Student: The target is RuvC, the Holliday junction nuclease from Leifsonia: MSDNHATPTPLRIVGLDLSLTATGVATIRGTEMSARTVRSKGKTDDGLLTRAVRLHKLTLDVLGWAALGDIVIIEQPAYGQTGGSHHDRSGLWWLVMDALTDDIDSERFAEVTPQGVKMYATGKGNASKSEVLAAVLKRYPAADVANDNEADAFVLAAIGARLAGQPIEESLPAANLRAIDKVRWAA

The starting minibinder is: MMEVVRELARLYKRTKDDEVFDKFFRKELRRRFGIDFDDDDEEVFKTMAKPFRAFLKNYDEGSSPRTERRMEKFFKKFKRLKVLQRAARR

Folding the sequences together gives this model.
């Protein structure tokens, strides 16, 4: 007869690669994998309120995919960036973090450096975006990622699955596994 | 409230039609949350309903306190975006 014991539902892992124009969002739940791109367009001379609308709309779009995440892995902002769009990128990052964090669940949020994403995907912390995409397409064909932003987001989700004790890889080289040292939990 | 979210999730799964769902969602926003969209707000409503439908596609009814707090933040930001959009049109 069928087993009536409930099997625990797999954790939902969300990987976020935030971008003003093409945010990658990946989800892993057991064997279910998906990725999508949240797109937005802005103009260089947009005024303050127009930029605020864009950022808040992007935050809502991301939250629609990420609000169910049991673990959310986000790429750490790159240090040393300058220019006008840097302020808006940093603003987006914090608006999303504000929407997703609260005081009792802080241990379910982690950030990974861009170098950590590259290392997990390829074994090299200095890999190019095309090398990461190629590695993701080869290792995770079922994820069906469409671009480098989705690939980066999927790597973040794959890291999260491993941190949750539910890795999706049957094996991963030691060089790639060193990326786990690049993970910073929010608490 | 999450009871309303659960009712909307059941409705969305039954209809599987975004336009039908959005009409009900707009009515529920007004009735239960006091969030009203007039004709000038139609584009704002349509763009804001999309992320809520994305959430509902993956929602099962076993919500956690974490999910509930995130949904509270979602609707707060939803209302905020409406205010910002009106200010930006000025």
């Amino acid at each position: 007869m069928s087993d009536n014991h409930a099997t625990p539902t797999p954790l939902r892992i969300v990987g976020l690669d935030l971008s003003l124009t093409a945010t990658g969002v990946a989800t892993i739940r057991g064997t279910e994998m998906s990725a999508r791109t949240v797109r937005s367009k802005g103009k260089t001379d947009d005024g303050l309120l127009t930029r605020a609308v864009r950022l808040h709309k992007l935050t809502l779009d991301v939250l629609g995919w990420a609000a169910l995440g049991d673990i959310v892995i986000i790429e750490q902002p790159a240090y040393g960036q300058t220019g006008g769009s840097h302020h808006d990128r940093s603003g987006l990052w914090w608006l999303v973090m504000d929407a997703l964090t609260d005081d009792i669940d802080s241990e379910r949020f982690a950030e990974v450096t861009p170098q950590g994403v590259k290392m997990y995907a390829t074994g090299k912390g200095n890999a190019s975006k095309s090398e990461v995409l190629a590695a993701v397409l080869k290792r995770y064909p079922a994820a069906d990622v469409a671009n480098d932003n989705e690939a980066d987001a999927f790597v973040l989700a794959a890291i999260g699955a491993r941190l949750a004790g539910q890795p999706i890889e049957e094996s991963l080289p030691a060089a790639n596994l060193r990326a786990i040292d690049k993970v910073r939990w929010a608490a | 409230m999450m009871e309303v979210v659960r009712e909307l999730a059941r409705l969305y799964k039954r209809t599987k039609d975004d336009e039908v769902f959005d009409k009900f969602f707009r009515k529920e926003l007004r009735r239960r949350f006091g969030i009203d969209f007039d004709d000038d707000d139609e584009e704002v409503f349509k763009t804001m309903a999309k992320p809520f439908r994305a959430f509902l596609k993956n929602y099962d009814e076993g919500s956690s306190p974490r999910t509930e707090r995130r949904m509270e933040k979602f609707f707060k930001k939803f209302k905020r975006l409406k205010v910002l959009q009106r200010a930006a049109r000025r």

Where does it sit?

Tutor: Its third and fourth helices cover a helical target surface that includes V53, L60, L63 and A67, flanked by target R12 and R29 and an acidic loop containing D102 and D105. All structures and binding effects here are computed, so however believable, they remain unmeasured.

Student: With that binder as the baseline, what about R to K at position 69 and L to A at position 81? R69 pairs with target D102 and D105, while L81 touches target V53, K57 and L60.

Tutor: Predicted affinity is about unchanged, so the baseline stays. Both replacements only graze the target, suggesting that neither original side chain is essential.

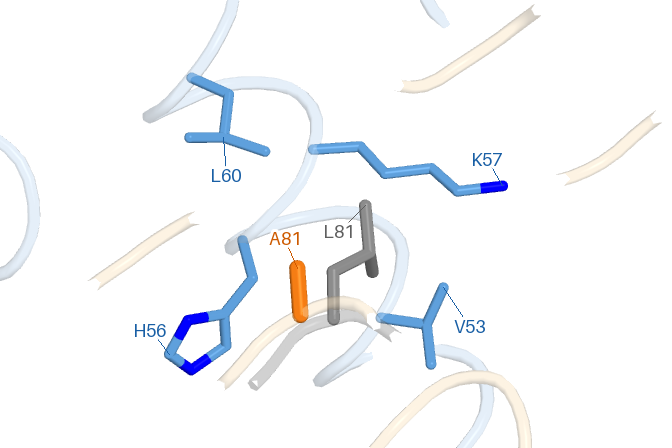
L to A at position 81 near target V53, H56, K57 and L60, with the old side chain gray, the new orange and the target's residues blue. Dashes in these pictures mark polar contacts in a single prediction; the discussion ignores those that don't recur across predictions.

Student: Next are R to K at position 66 and F to Y at position 78. R66 pairs with target D70 and D105; F78 brushes target L60.

Tutor: Predicted affinity decreases sharply. Y78 rests against target L60, but K66 keeps only the D105 salt bridge. Lysine may bridge acids less well than arginine, or the tyrosine hydroxyl may suit its greasy surroundings poorly.

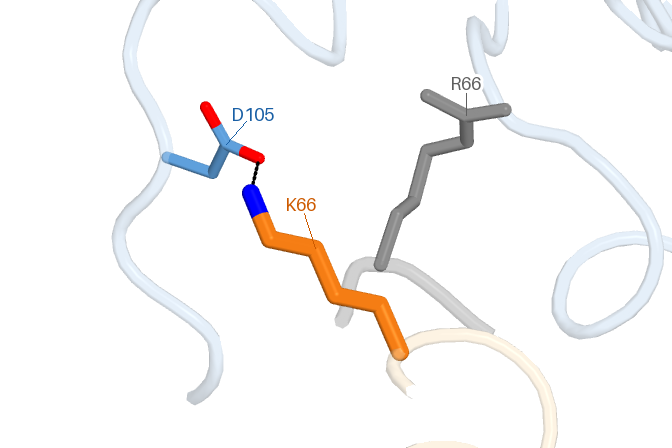
R to K at position 66 near target D105, with the old binder overlaid on the new pose.

Student: And K to R at position 73, with L to E at position 81? K73 hydrogen-bonds to the backbone of target D98 and T101, and L81 lies on the V53, K57 and L60 patch.

Tutor: There is a large decrease in predicted affinity, and no reliable pose emerges. Burying glutamate against hydrophobic residues could be costly, though the arginine may also contribute.

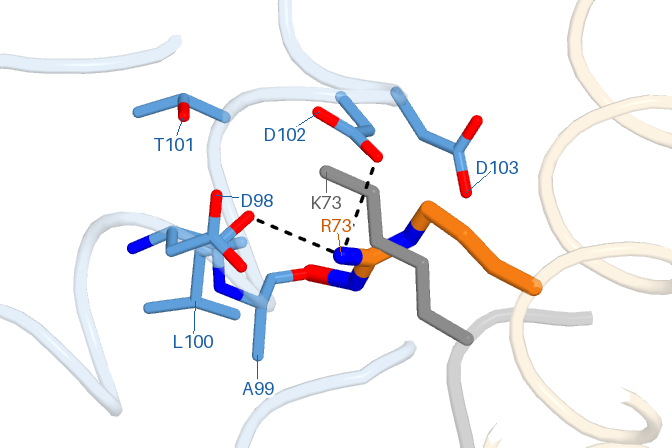
K to R at position 73 beside target residues D98 through D103.

Student: What about A to G at position 54 and R to H at position 69? A54 touches target W65, and R69 has its two salt bridges.

Tutor: Predicted affinity decreases. G54 leaves target W65, and H69 touches D102 without pairing. Losing those bridges was tolerated earlier, so I suspect glycine, which removes packing and can weaken helices.

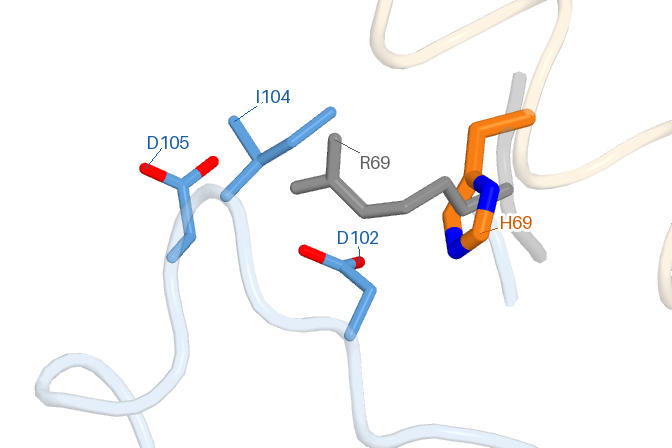
R to H at position 69 near target D102, I104 and D105.

Student: Then F to L at position 74 and K to Y at position 76? F74 contacts target L60 and L63; K76 has no steady partner.

Tutor: This variant's predicted affinity decreases. L74 touches the same leucines and Y76 finds no partner, so the contacts don't explain it.

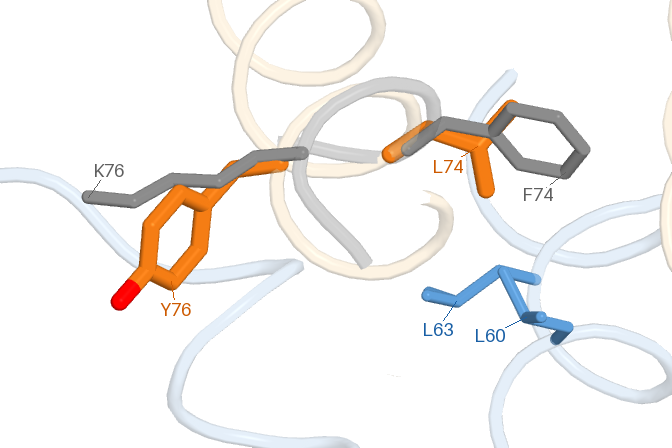
F to L at position 74 and K to Y at position 76, with target L60 and L63.

Student: Consider R to K at position 70 and L to F at position 81. R70 hydrogen-bonds to the backbone of target A67, G69 and L100; L81 covers its usual patch.

Tutor: Predicted affinity holds roughly steady, and neither mutation is kept. K70 retains only the bond to target L100, while F81 adds H56. Either the effects cancel or those bonds matter little.

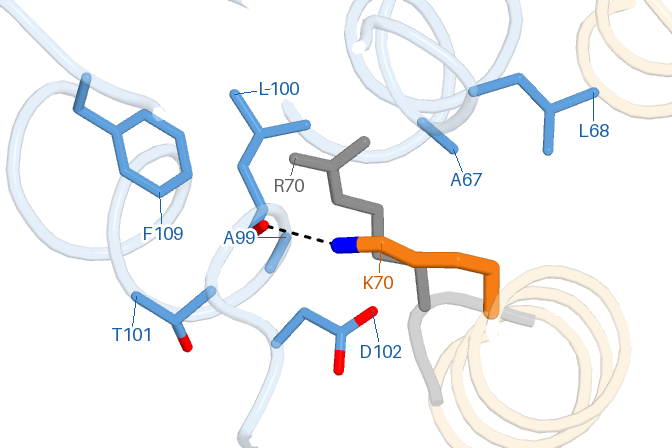
R to K at position 70 near target A67, L68 and L100.

Student: What about R to F at position 70 and K to R at position 77? R70 makes those backbone bonds, while K77 touches target T59 and A99 and pairs with D98.

Tutor: Predicted affinity increases, making this the new baseline. F70 lies against target L63 and A67, and R77 keeps the lysine's partners. Binder K50 also gains a salt bridge to target D61. A ring plausibly suits that hydrophobic spot better than a charge, though the mutations aren't separated.

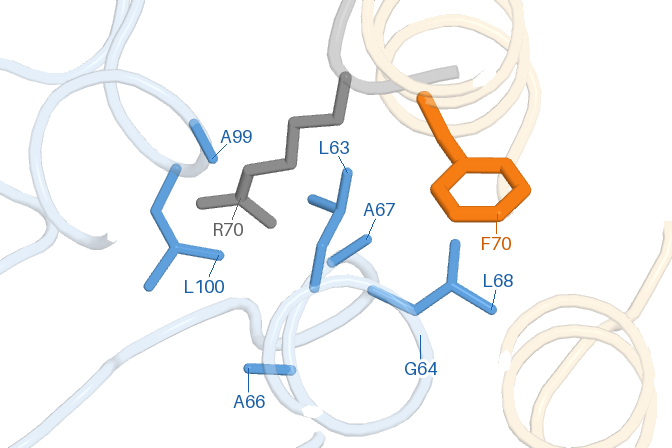
R to F at position 70 near target L63, A67 and L100.

Student: Now F to V at position 55 and F to L at position 74. F55 covers target G64, A67 and L68, with a backbone hydrogen bond to G64; F74 touches target L60.

Tutor: Predicted affinity decreases steeply. Both smaller residues scarcely reach the target, and the G64 bond disappears. These positions probably need more bulk.

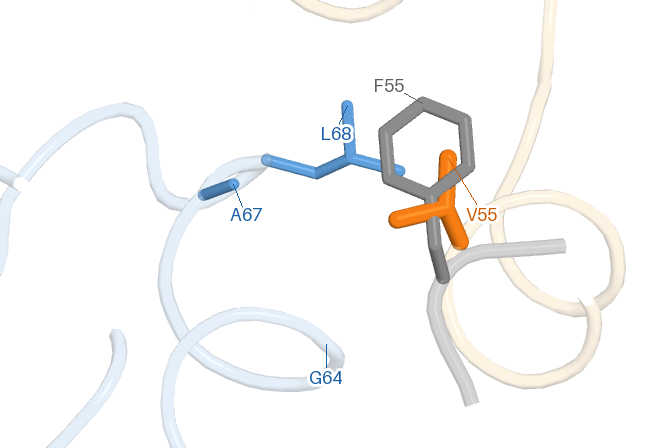
F to V at position 55 near target G64, A67 and L68.

Student: And D to W at position 60, with Q to A at position 85? D60 pairs with target R29, and Q85 touches target V53.

Tutor: The result is a decrease in predicted affinity. W60 has no steady partner, and A85 only skims target V53. The missing salt bridge is a plausible cause.

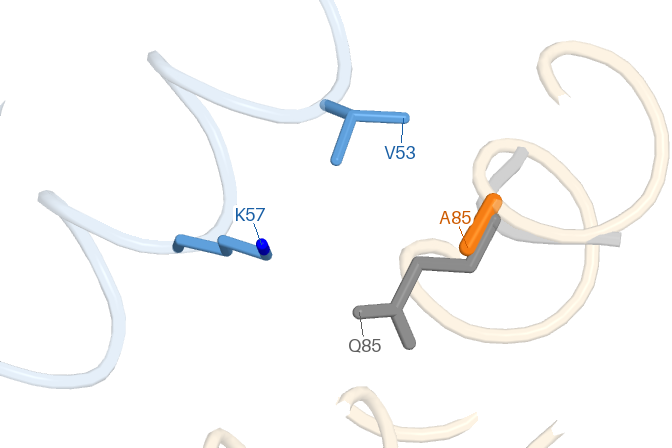
Q to A at position 85 near target V53 and K57.

Student: How about N to Y at position 58 and L to M at position 81? N58's backbone bonds to target R12; L81 touches target V53 and K57.

Tutor: Predicted affinity decreases greatly. Y58 actually adds target R36, W65 and L68, while M81 trades V53 for H56. However, binder E43 and K50 lose their salt bridges, so the bulky ring may be displacing their helix.

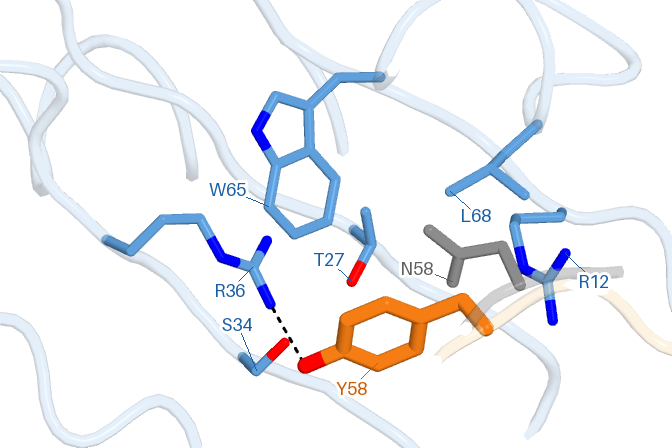
N to Y at position 58 near target R12, R36, W65 and L68.

Student: Next come A to Y at position 54 and F to V at position 74. A54 sits against target G64 and W65, and F74 against target L60.

Tutor: A large decrease in predicted affinity follows. Y54 keeps only target W65, and V74 makes little contact. Tyrosine may be too big for its place, and valine too small.

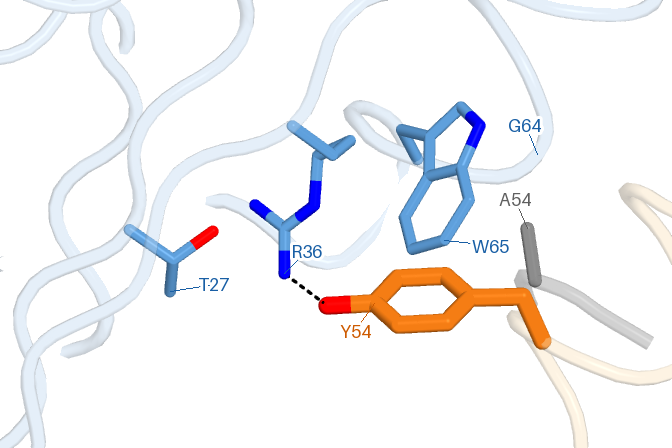
A to Y at position 54 near target G64 and W65.

Student: What of R to S at position 66 and R to K at position 80? R66 touches target L68 and R108 and pairs with D105; R80 grazes target H56.

Tutor: Predicted affinity decreases. S66 loses all steady contact, while K80 still grazes target H56. That points to arginine's reach and charge at position 66.

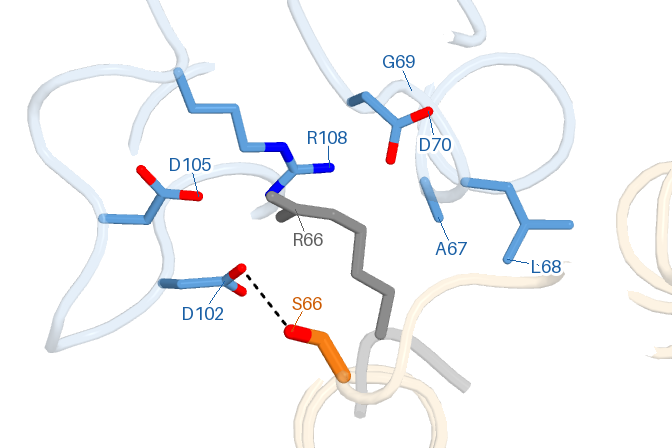
R to S at position 66 near target L68, D105 and R108.

Student: And S to N at position 63, with Q to D at position 85? They touch target L68 and V53, respectively.

Tutor: Predicted affinity hardly moves, so the baseline stands. N63 keeps target L68, while D85 mostly withdraws from V53. Both positions seem tolerant.

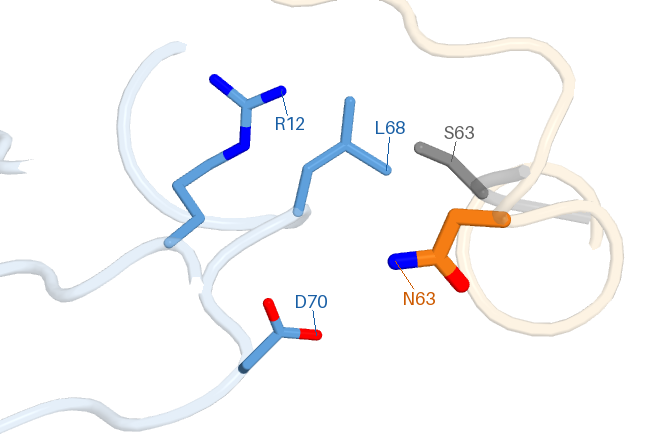
S to N at position 63 near target R12, L68 and D70.

Student: Then F to Y at position 55 and R to T at position 69? F55 covers target G64, A67 and L68; R69 now pairs with target D102 and D103.

Tutor: Predicted affinity is much the same, and neither is adopted. Y55 preserves the ring's contacts and the backbone bond. T69 loses the salt bridges, but binder R66 picks up target D102, perhaps compensating.

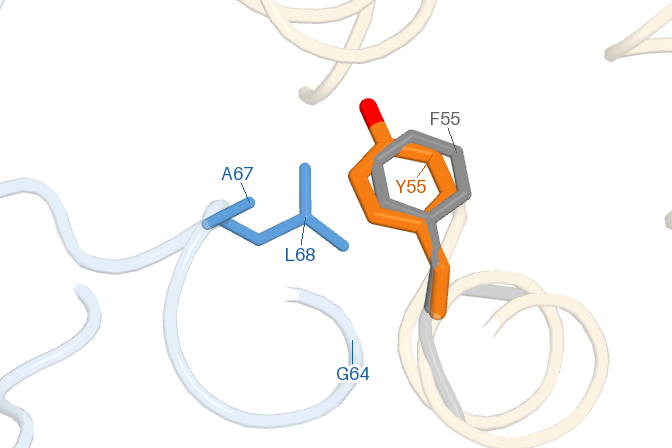
F to Y at position 55 near target G64, A67 and L68.

Student: What about F to Y at position 70 and R to Q at position 80? F70 contacts target L63 and A67; R80 brushes target H56.

Tutor: Here predicted affinity decreases sharply. Y70 shifts from target L63 toward A66 and L100, and Q80 loses its faint contact. The hydroxyl may not fit where the plain ring does.

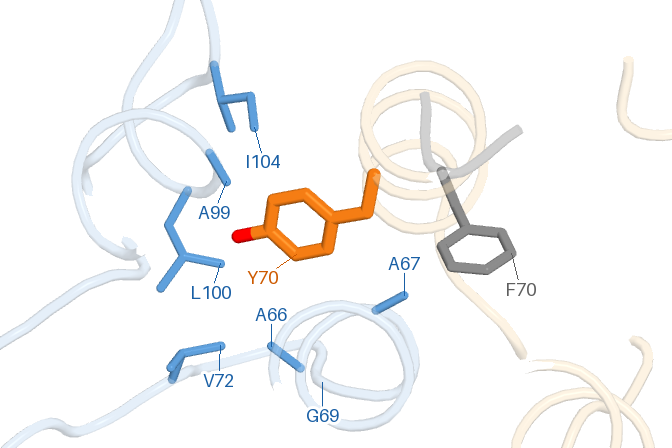
F to Y at position 70 near target A66, A67 and L100.

Student: Consider P to A at position 51 and K to M at position 73. P51 touches target L60, while K73 bonds to the backbone of target D98, A99 and T101.

Tutor: Predicted affinity increases, and this becomes the baseline. A51 keeps target L60, and M73 rests on A99 without those bonds. Alanine may steady the helix, and methionine may avoid the cost of burying a charge; either could be responsible.

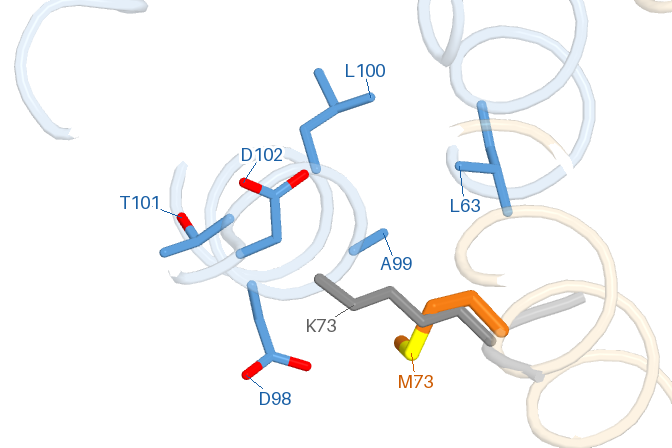
K to M at position 73 near target D98, A99 and T101.

Student: And F to V at position 70, with A to E at position 88? F70 touches target L63 and A67, and A88 touches target L49.

Tutor: Predicted affinity decreases. E88 adds target V53 and a hydrogen bond to T50, but V70 loses L63. The lost ring may outweigh those gains.

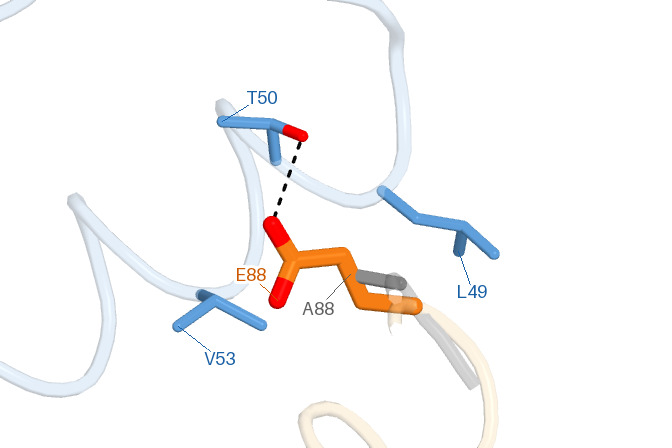
A to E at position 88 near target L49, T50 and V53.

Student: Which design is best overall?

Tutor: The one carrying A51, F70, M73 and R77, whose predicted affinity is far above the starting binder's: MMEVVRELARLYKRTKDDEVFDKFFRKELRRRFGIDFDDDDEEVFKTMAKAFRAFLKNYDEGSSPRTERFMEMFFKRFKRLKVLQRAARR

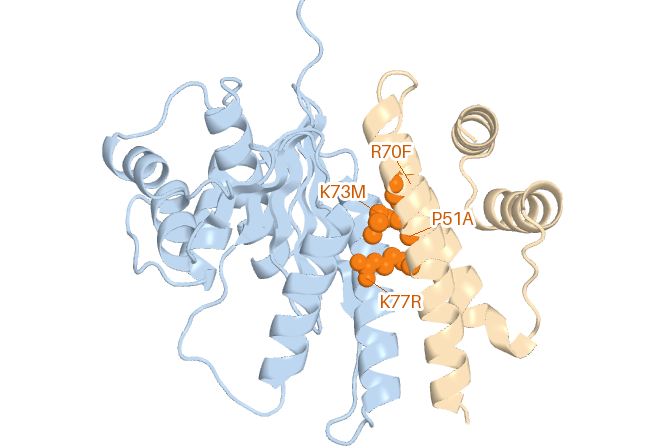
The final complex, with the target pale blue, the binder pale orange and side chains that differ from the start as orange spheres.

Student: So what does this target want?

Tutor: Mutations came in pairs, so individual preferences are inferred. The predictions favor a hydrophobic center over target L60, L63, G64, A67 and L68: phenylalanine at binder positions 70 and 74, phenylalanine or tyrosine at 55, and alanine at 51 and 54, with M73 alongside on target A99.

Around it, they favor complementary charges: binder R66 toward the acidic loop, R77 toward target D98, K50 toward target D61, and D60 toward target R12 and R29. Binder positions 63, 69 and 85 look more forgiving.

They argue against shrinking the central rings, tyrosine at 54, 58 or 70, glycine at 54 and, less certainly, glutamate at 81 or arginine at 73.